Nanobody substitutions against a Bacteroidota protein

The target is the extracellular endo-alpha-(1->5)-L-arabinanase C-terminal domain-containing protein from Bacteroidota.

Target sequence: MKLFITLLLCGFGLISNAQTSKELIGKWKLVKETKDGVVTTPTDVYQVFMEDGIFQGINGSNSRKGKWKLSDDNKELTIKISIISIKFSVDYFDAKKRTISSDKTGKLEYVKVE

Starting nanobody and first reference, numbered sequentially along the chain: QWQLVESGGGLVQAGGSLRLSCTASGRSESFNMMGWYRQTAGNEREWVAFISSGGSTAYADSVKGRFTISRDNAKNTVYLQMNSLKPEDTAVYYCARIEIGLGSWQYRTYWGQGTPVTVSS

Folding the sequences together gives this model.
Amino acid sequence: MKLFITLLLCGFGLISNAQTSKELIGKWKLVKETKDGVVTTPTDVYQVFMEDGIFQGINGSNSRKGKWKLSDDNKELTIKISIISIKFSVDYFDAKKRTISSDKTGKLEYVKVE
Amino acid sequence: QWQLVESGGGLVQAGGSLRLSCTASGRSESFNMMGWYRQTAGNEREWVAFISSGGSTAYADSVKGRFTISRDNAKNTVYLQMNSLKPEDTAVYYCARIEIGLGSWQYRTYWGQGTPVTVSS
Repeated sequence: MKLFITLLLCGFGLISNAQTSKELIGKWKLVKETKDGVVTTPTDVYQVFMEDGIFQGINGSNSRKGKWKLSDDNKELTIKISIISIKFSVDYFDAKKRTISSDKTGKLEYVKVE
Repeated sequence: QWQLVESGGGLVQAGGSLRLSCTASGRSESFNMMGWYRQTAGNEREWVAFISSGGSTAYADSVKGRFTISRDNAKNTVYLQMNSLKPEDTAVYYCARIEIGLGSWQYRTYWGQGTPVTVSS
């Protein structure tokens, strides 16, 4: 009995950590927040991902710098502001849209601007 | 809303040790860190040490190797073990709790009333 395992893991259905990190680079606008069934649509709230793991959170004129890291399987995003590490599940990701979630924030939906 | 109560300050001779405690009461649904600042008359508060809810720590260079911050999550208490004390460590020590709003990207800081520490030569 020969199992014809199409190598779905090789090169087609998987994006490398380096490739996904490149696509994450840029500015992302928060467009929808869902927590405990309550939906909000914030304005002027952004996450900026830069080279060398540099992160900036923006709300209007306020900003905070930190670090970011994706896990090897691209399923976990860590943002560190000072000594506070914030871990998110990556629920959806493509070049234009992304969704992350955590127990403390609920679901956060972003679109890439520009 | 948080209330922070410090204890454990006092008078100690140089080379001695003190352990400060800070008990927090309140409810938090945010990412946070707690720690210590200190202040001498006529000066701004100086950062001393922080500990995150996950146990990560950071120290000012002036206290690194001499002070140790820790926490007891069950008692909602943060400790500062101060060893090898110097006269320069004389200050009022303030407990602080810092919360970061992910929507606002702002810190919100809560302060205790302070506990004085005097290190005599």

All structures and outcomes here are computed predictions, and none has been tested experimentally.

Round 1. Does S52M weaken or strengthen the binder's grip?

Prediction: It weakens it. Ser52, in the binder's CDR2, rests against target Ile83. With methionine, the complex cannot be modelled reliably. The longer side chain may not fit, even beside a hydrophobic partner.

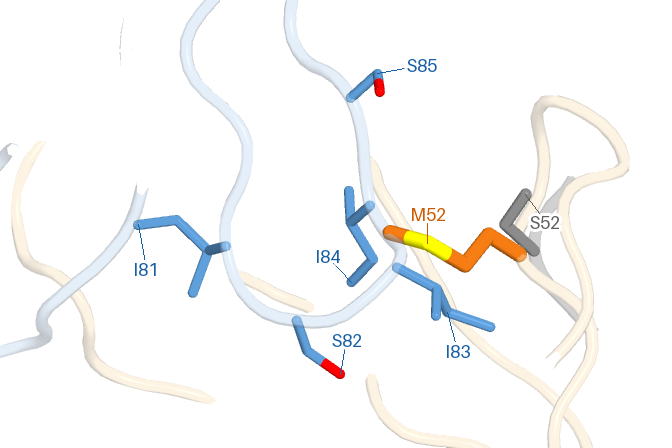
S52M overlaid on the reference pose near target Ile83 and Ile84, with the old side chain gray, the new one orange and target residues blue. These views use one predicted model apiece and draw its polar contacts as dashes; some don't hold up in repeat predictions, and the text doesn't count them.

Round 2. With S56Y and S104D, would the binder hold on more firmly?

Prediction: No, less firmly. In the reference, CDR2 Ser56 grazes target Ile83, and CDR3 Ser104 makes a backbone hydrogen bond to target Asn59. The variant has no dependable placement, and the effects of added bulk and added charge cannot be separated.

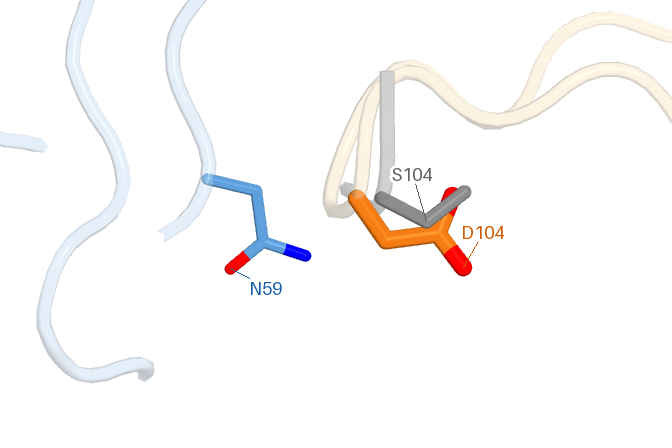
S104D beside target Asn59.

Round 3. Is W105A a gain, a loss or neutral for binding?

Prediction: A loss. CDR3 Trp105 lies against target Gln47, Phe55, Gly57 and Ile58, hydrogen-bonds to the Tyr46 backbone and makes a backbone hydrogen bond to Arg64. The variant's pose is uncertain, but alanine probably cannot cover the surface that the broad indole ring does.

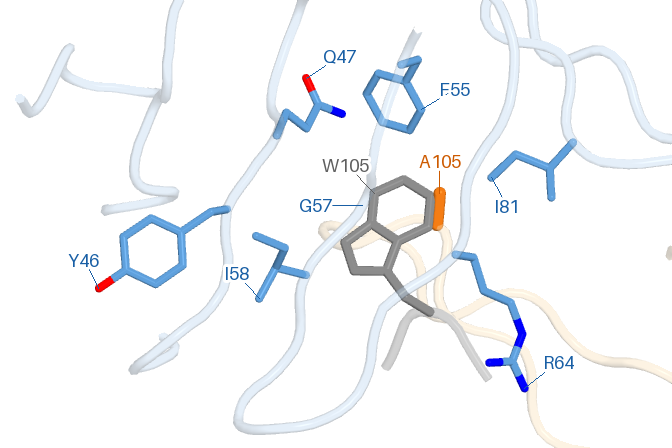
W105A among target Tyr46, Gln47, Phe55, Gly57 and Ile58.

Round 4. Following L102I and W105A, how does the binder compare with the reference?

Prediction: It binds worse. CDR3 Leu102 contacts target Ile86, Phe88 and Thr105 in the reference, but the variant settles into no clear position. Removing the tryptophan was harmful alone, so this pair says little about isoleucine.

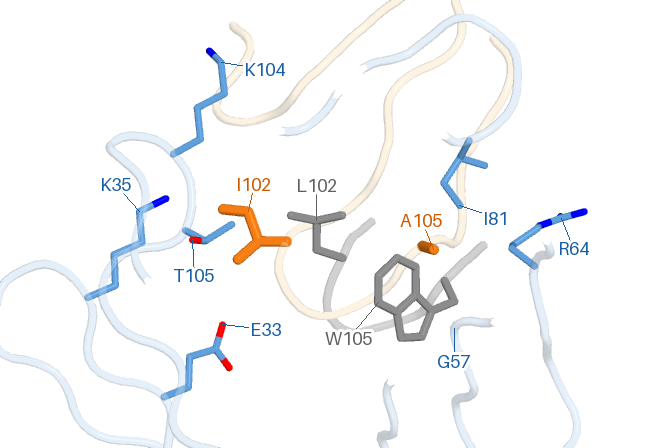
L102I and W105A overlaid on the reference pose near target Gly57, Arg64 and Thr105.

Round 5. Would leaving out I100W mean missing a better binder?

Prediction: No, binding declines with it. CDR3 Ile100 nestles against target Ile81 and Ile84. Tryptophan is also hydrophobic but may be too bulky here, although there is no trustworthy model to confirm that.

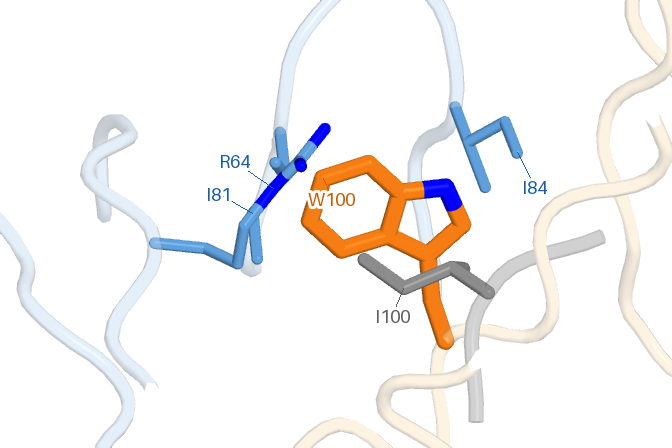
I100W near target Arg64, Ile81 and Ile84.

Round 6. Which binds more tightly, the L102Q variant or the reference?

Prediction: The reference does. Glutamine puts a polar amide where the binder's leucine met target Ile86, Phe88 and Thr105. Its contacts are uncertain, but burying an amide in this largely nonpolar patch is probably costly.

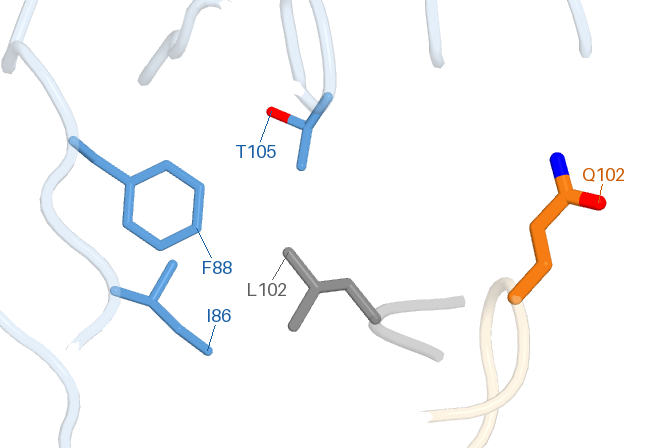
L102Q overlaid on the reference pose near target Ile86, Phe88 and Thr105.

Round 7. Does L102I alone weaken or strengthen the grip?

Prediction: It strengthens it. Binder Ile102 touches target Ile86, Phe88 and Thr105 just as leucine did, so the contacts do not explain the gain. Branching nearer the backbone may give a snugger fit. L102I is carried forward into the reference.

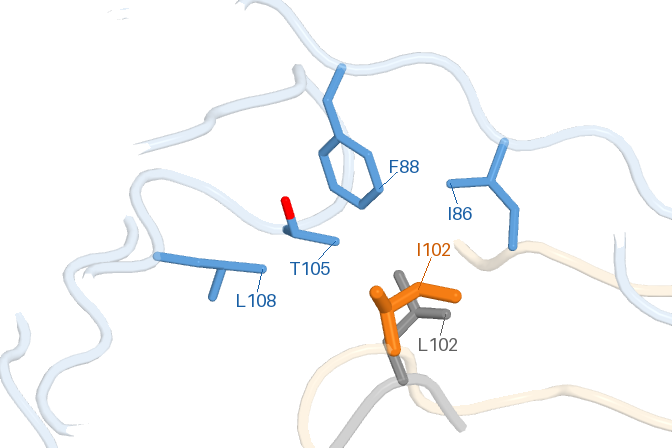
L102I near target Ile86, Phe88, Thr105 and Leu108.

Round 8. With I100R, would the binder hold on more firmly?

Prediction: No, far less firmly. Binder Ile100 leans on target Ile81 in the current reference, and the variant yields no convincing complex. A long, charged side chain likely suits this oily surface poorly.

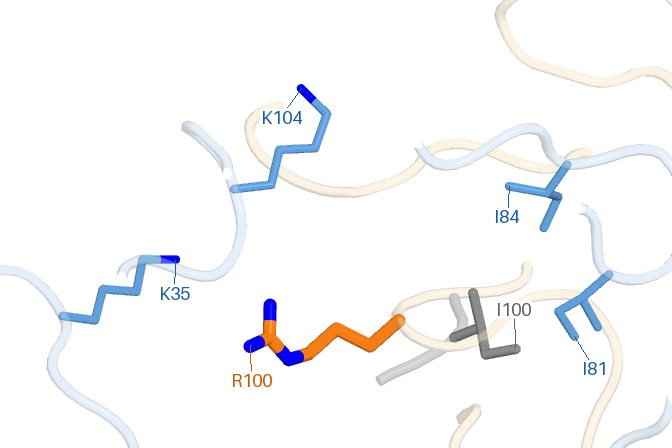
I100R overlaid on the reference pose near target Lys35, Ile81, Ile84 and Lys104.

Round 9. Is G103K a gain, a loss or neutral for binding?

Prediction: A large gain. CDR3 Gly103 only skims target Leu30, Glu33 and Val45. Lysine lies along Leu30 and Glu33 and forms a salt bridge with the latter, so both its hydrocarbon stem and its positive tip probably help.

It also takes over from binder Ser104 in making a backbone hydrogen bond to target Asn59, while contact with target Ile81 passes from binder Ile100 to Tyr107. G103K joins L102I in the reference.

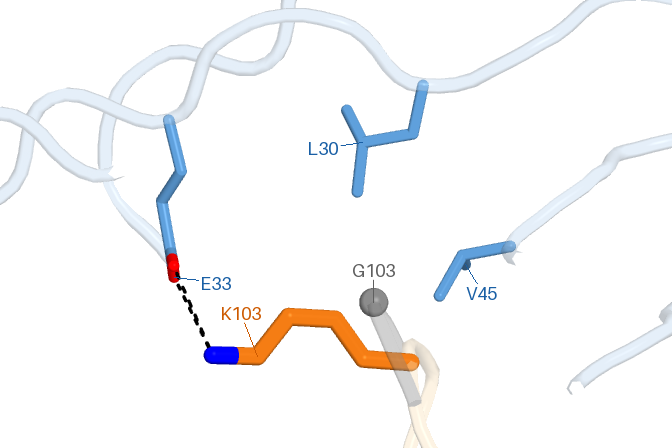
G103K near target Leu30, Glu33 and Val45.

Round 10. Following I100W on this new background, how does the binder compare with the reference?

Prediction: It binds far worse. Binder Ile100 now sits against target Ile84, and tryptophan again leaves the pose unresolved. Together with the arginine result, this suggests that the position needs a compact nonpolar side chain.

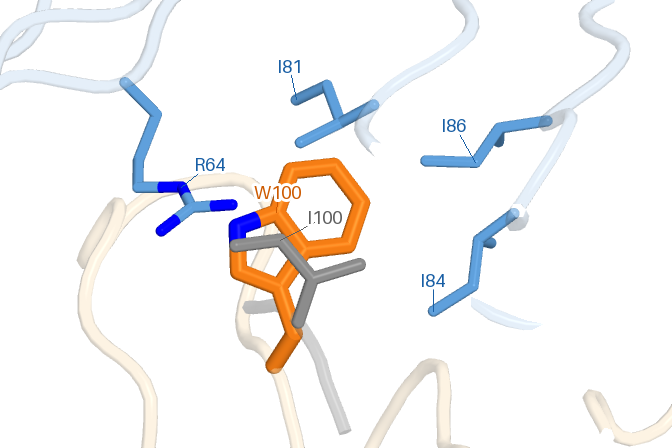
I100W near target Arg64, Ile81, Ile84 and Ile86.

Round 11. Would skipping the pair A58E and Y107D mean missing a better binder?

Prediction: No, the pair sharply reduces binding. In CDR2, Glu58 presses on target Ile83, which alanine only brushed. In CDR3, Asp107 forms a salt bridge with target Arg64 but gives up tyrosine's packing against Arg64 and Ile81.

Elsewhere, binder Phe31 leaves target Thr105, binder Lys103 leaves target Leu30, and binder Trp105 loses its backbone hydrogen bond to target Arg64. These losses may outweigh the new contacts, though this round alone cannot divide the blame.

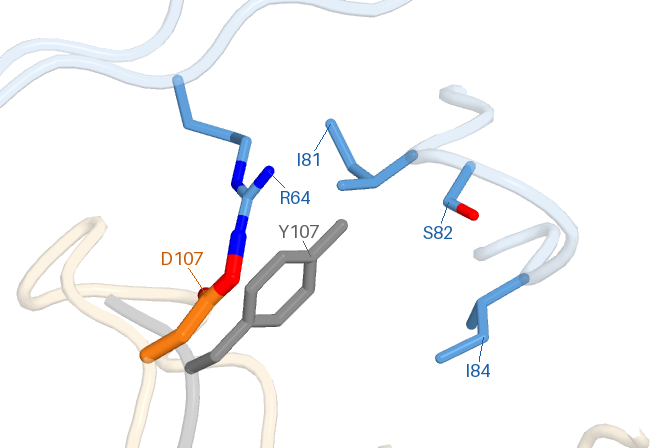
Y107D near target Arg64 and Ile81.

Round 12. Which binds more tightly, the variant with W105S and Y107Q or the reference?

Prediction: The reference, by far. There, binder Trp105 spans target Phe55, Gly57, Ile58, Arg64 and Ile81, and binder Tyr107 shares the last two. The variant cannot be placed with confidence. Replacing both rings with smaller polar groups probably removes much of that packing.

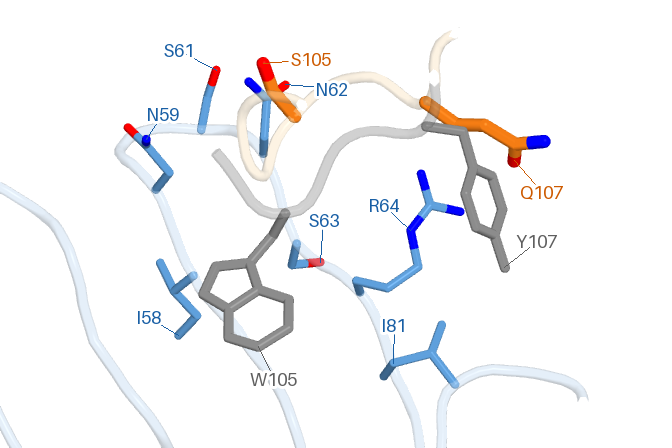
W105S and Y107Q overlaid on the reference pose near target Ile58, Arg64 and Ile81.

Round 13. Does Y107D alone weaken or strengthen the grip?

Prediction: It weakens it greatly. Binder Asp107 touches target Arg64 and pairs with its charge, but loses Ile81. Binder Phe31 shifts from target Thr105 to Ile84, binder Lys103 shifts from target Leu30 to Leu108, and the backbone bond to target Asn59 returns to binder Ser104.

Y107D is thus enough for a large predicted loss without A58E. A salt bridge apparently cannot replace the ring's packing here.

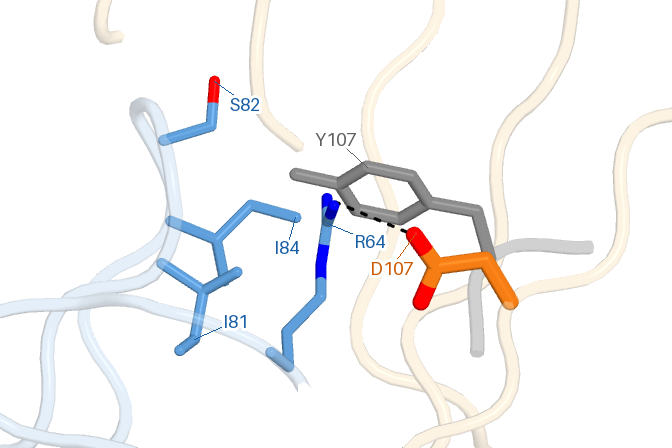
Y107D near target Arg64, Ile81, Ser82 and Ile84.

Round 14. With W105E and Y107D, would the binder hold on more firmly?

Prediction: No, far less firmly. Binder Glu105 keeps target Gly57 and Ile58 and adds Asn59, but loses Phe55, Arg64 and Ile81. Binder Asp107 again trades its packing for a salt bridge with target Arg64.

Binder Ile100 regains target Ile81 and binder Gly101 adds a backbone hydrogen bond to target Arg64, while binder Ile102 loses target Thr105. The additions seem a poor exchange for two aromatic rings.

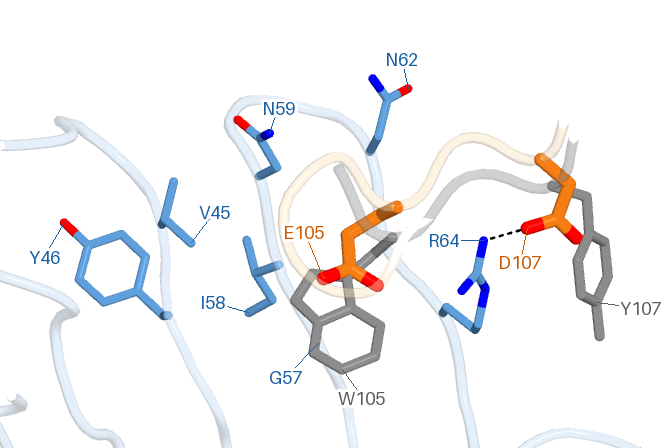
W105E and Y107D near target Gly57, Ile58, Asn59 and Arg64.

Round 15. Is N32V a gain, a loss or neutral for binding?

Prediction: A loss. CDR1 Asn32 hardly reaches target Ile84, and the same is true of valine. The contacts do not account for the decline.

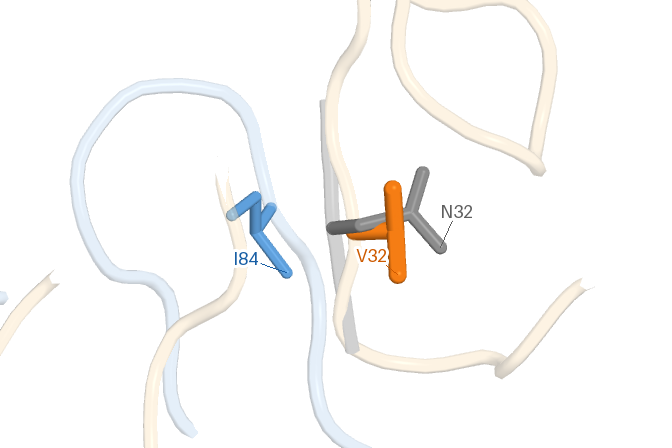
N32V beside target Ile84.

Round 16. Following M33L and F50V, how does the binder compare with the reference?

Prediction: It binds worse. CDR1 Leu33 keeps methionine's contacts with target Ile83 and Ile84, and CDR2 Val50 keeps phenylalanine's with Ile83. The shorter side chains may fill the space less well, but the unchanged partners offer no clear explanation, and neither substitution is tested alone.

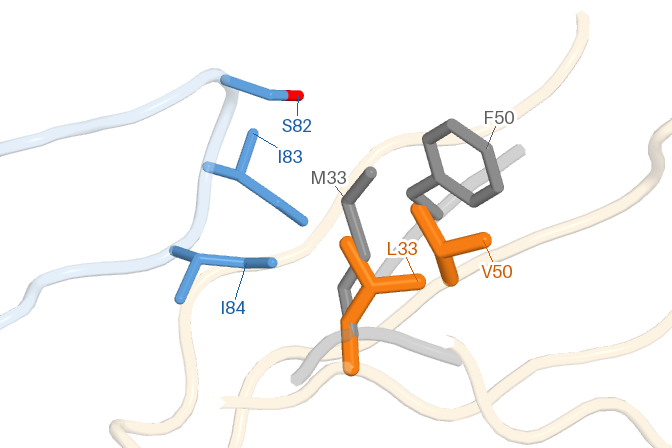
M33L and F50V near target Ser82, Ile83 and Ile84.

Round 17. Would passing over F31Y with I51F mean missing a better binder?

Prediction: Yes, this variant binds better. CDR1 Tyr31 keeps phenylalanine's contacts with target Ile86 and Lys104, loses Thr105 and gains a hydrogen bond to Ser102. CDR2 position 51 stays at the fringe of target Ile83, while binder Ala58 now rests against that residue.

Tyrosine's added hydroxyl is a plausible contributor, but the credit belongs to the pair. Both substitutions enter the reference.

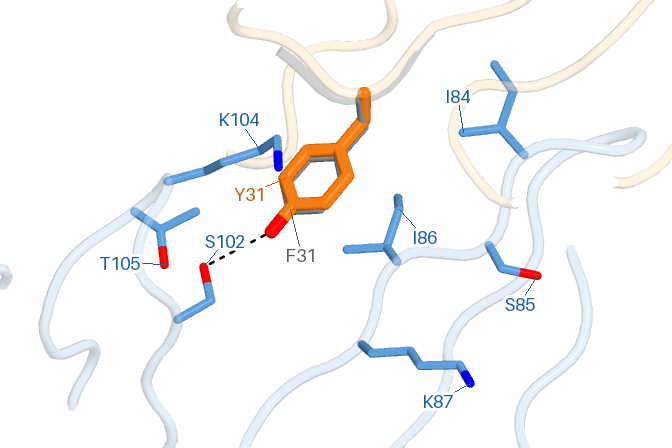
F31Y near target Ile86, Ser102, Lys104 and Thr105.

Round 18. Which binds more tightly, the N32D variant or the reference?

Prediction: The reference does. Binder Asp32, like asparagine, makes only glancing contact with target Ile84, leaving the result unexplained. Since nonpolar valine and similarly sized aspartate both fall short, asparagine may help shape the CDR1 loop.

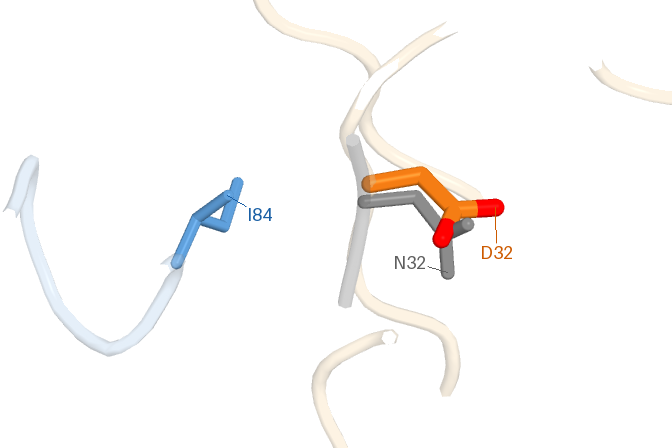
N32D beside target Ile84.

The best design of the series carries F31Y, I51F, L102I and G103K. It is predicted to bind far better than the start, and its interface is modelled with confidence.

Final sequence: QWQLVESGGGLVQAGGSLRLSCTASGRSESYNMMGWYRQTAGNEREWVAFFSSGGSTAYADSVKGRFTISRDNAKNTVYLQMNSLKPEDTAVYYCARIEIGIKSWQYRTYWGQGTPVTVSS

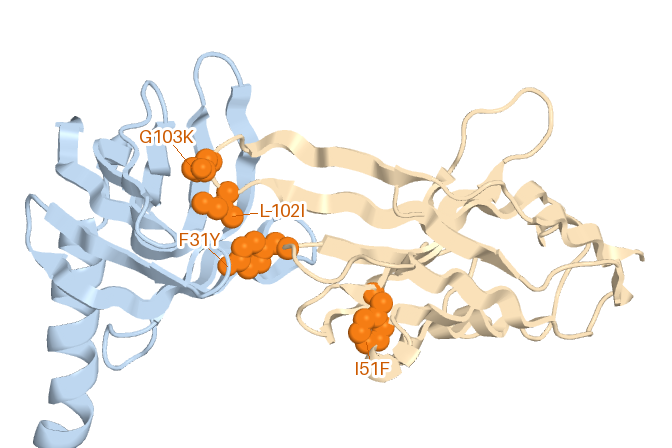
The final complex, with the target pale blue, the binder pale orange and the F31Y, I51F, L102I and G103K side chains as orange spheres.

For this target, the predictions favor a largely hydrophobic interface led by CDR3. They prefer aromatic Trp105 and Tyr107 over the surface formed by target Phe55, Gly57, Ile58, Arg64 and Ile81, and compact isoleucines at binder positions 100 and 102 against target Ile84 and Ile86. A long, positive lysine at binder position 103, reaching target Glu33, gives the largest predicted gain.

Around that core, the models favor keeping binder Met33, Phe50 and a small Ser52 against target Ile83, retaining binder Asn32, and taking Tyr31 together with Phe51. They argue against extra bulk at binder positions 52 and 100, positive charge at 100, a polar amide at 102, and giving up the ring at 105 or 107, even when a salt bridge is gained.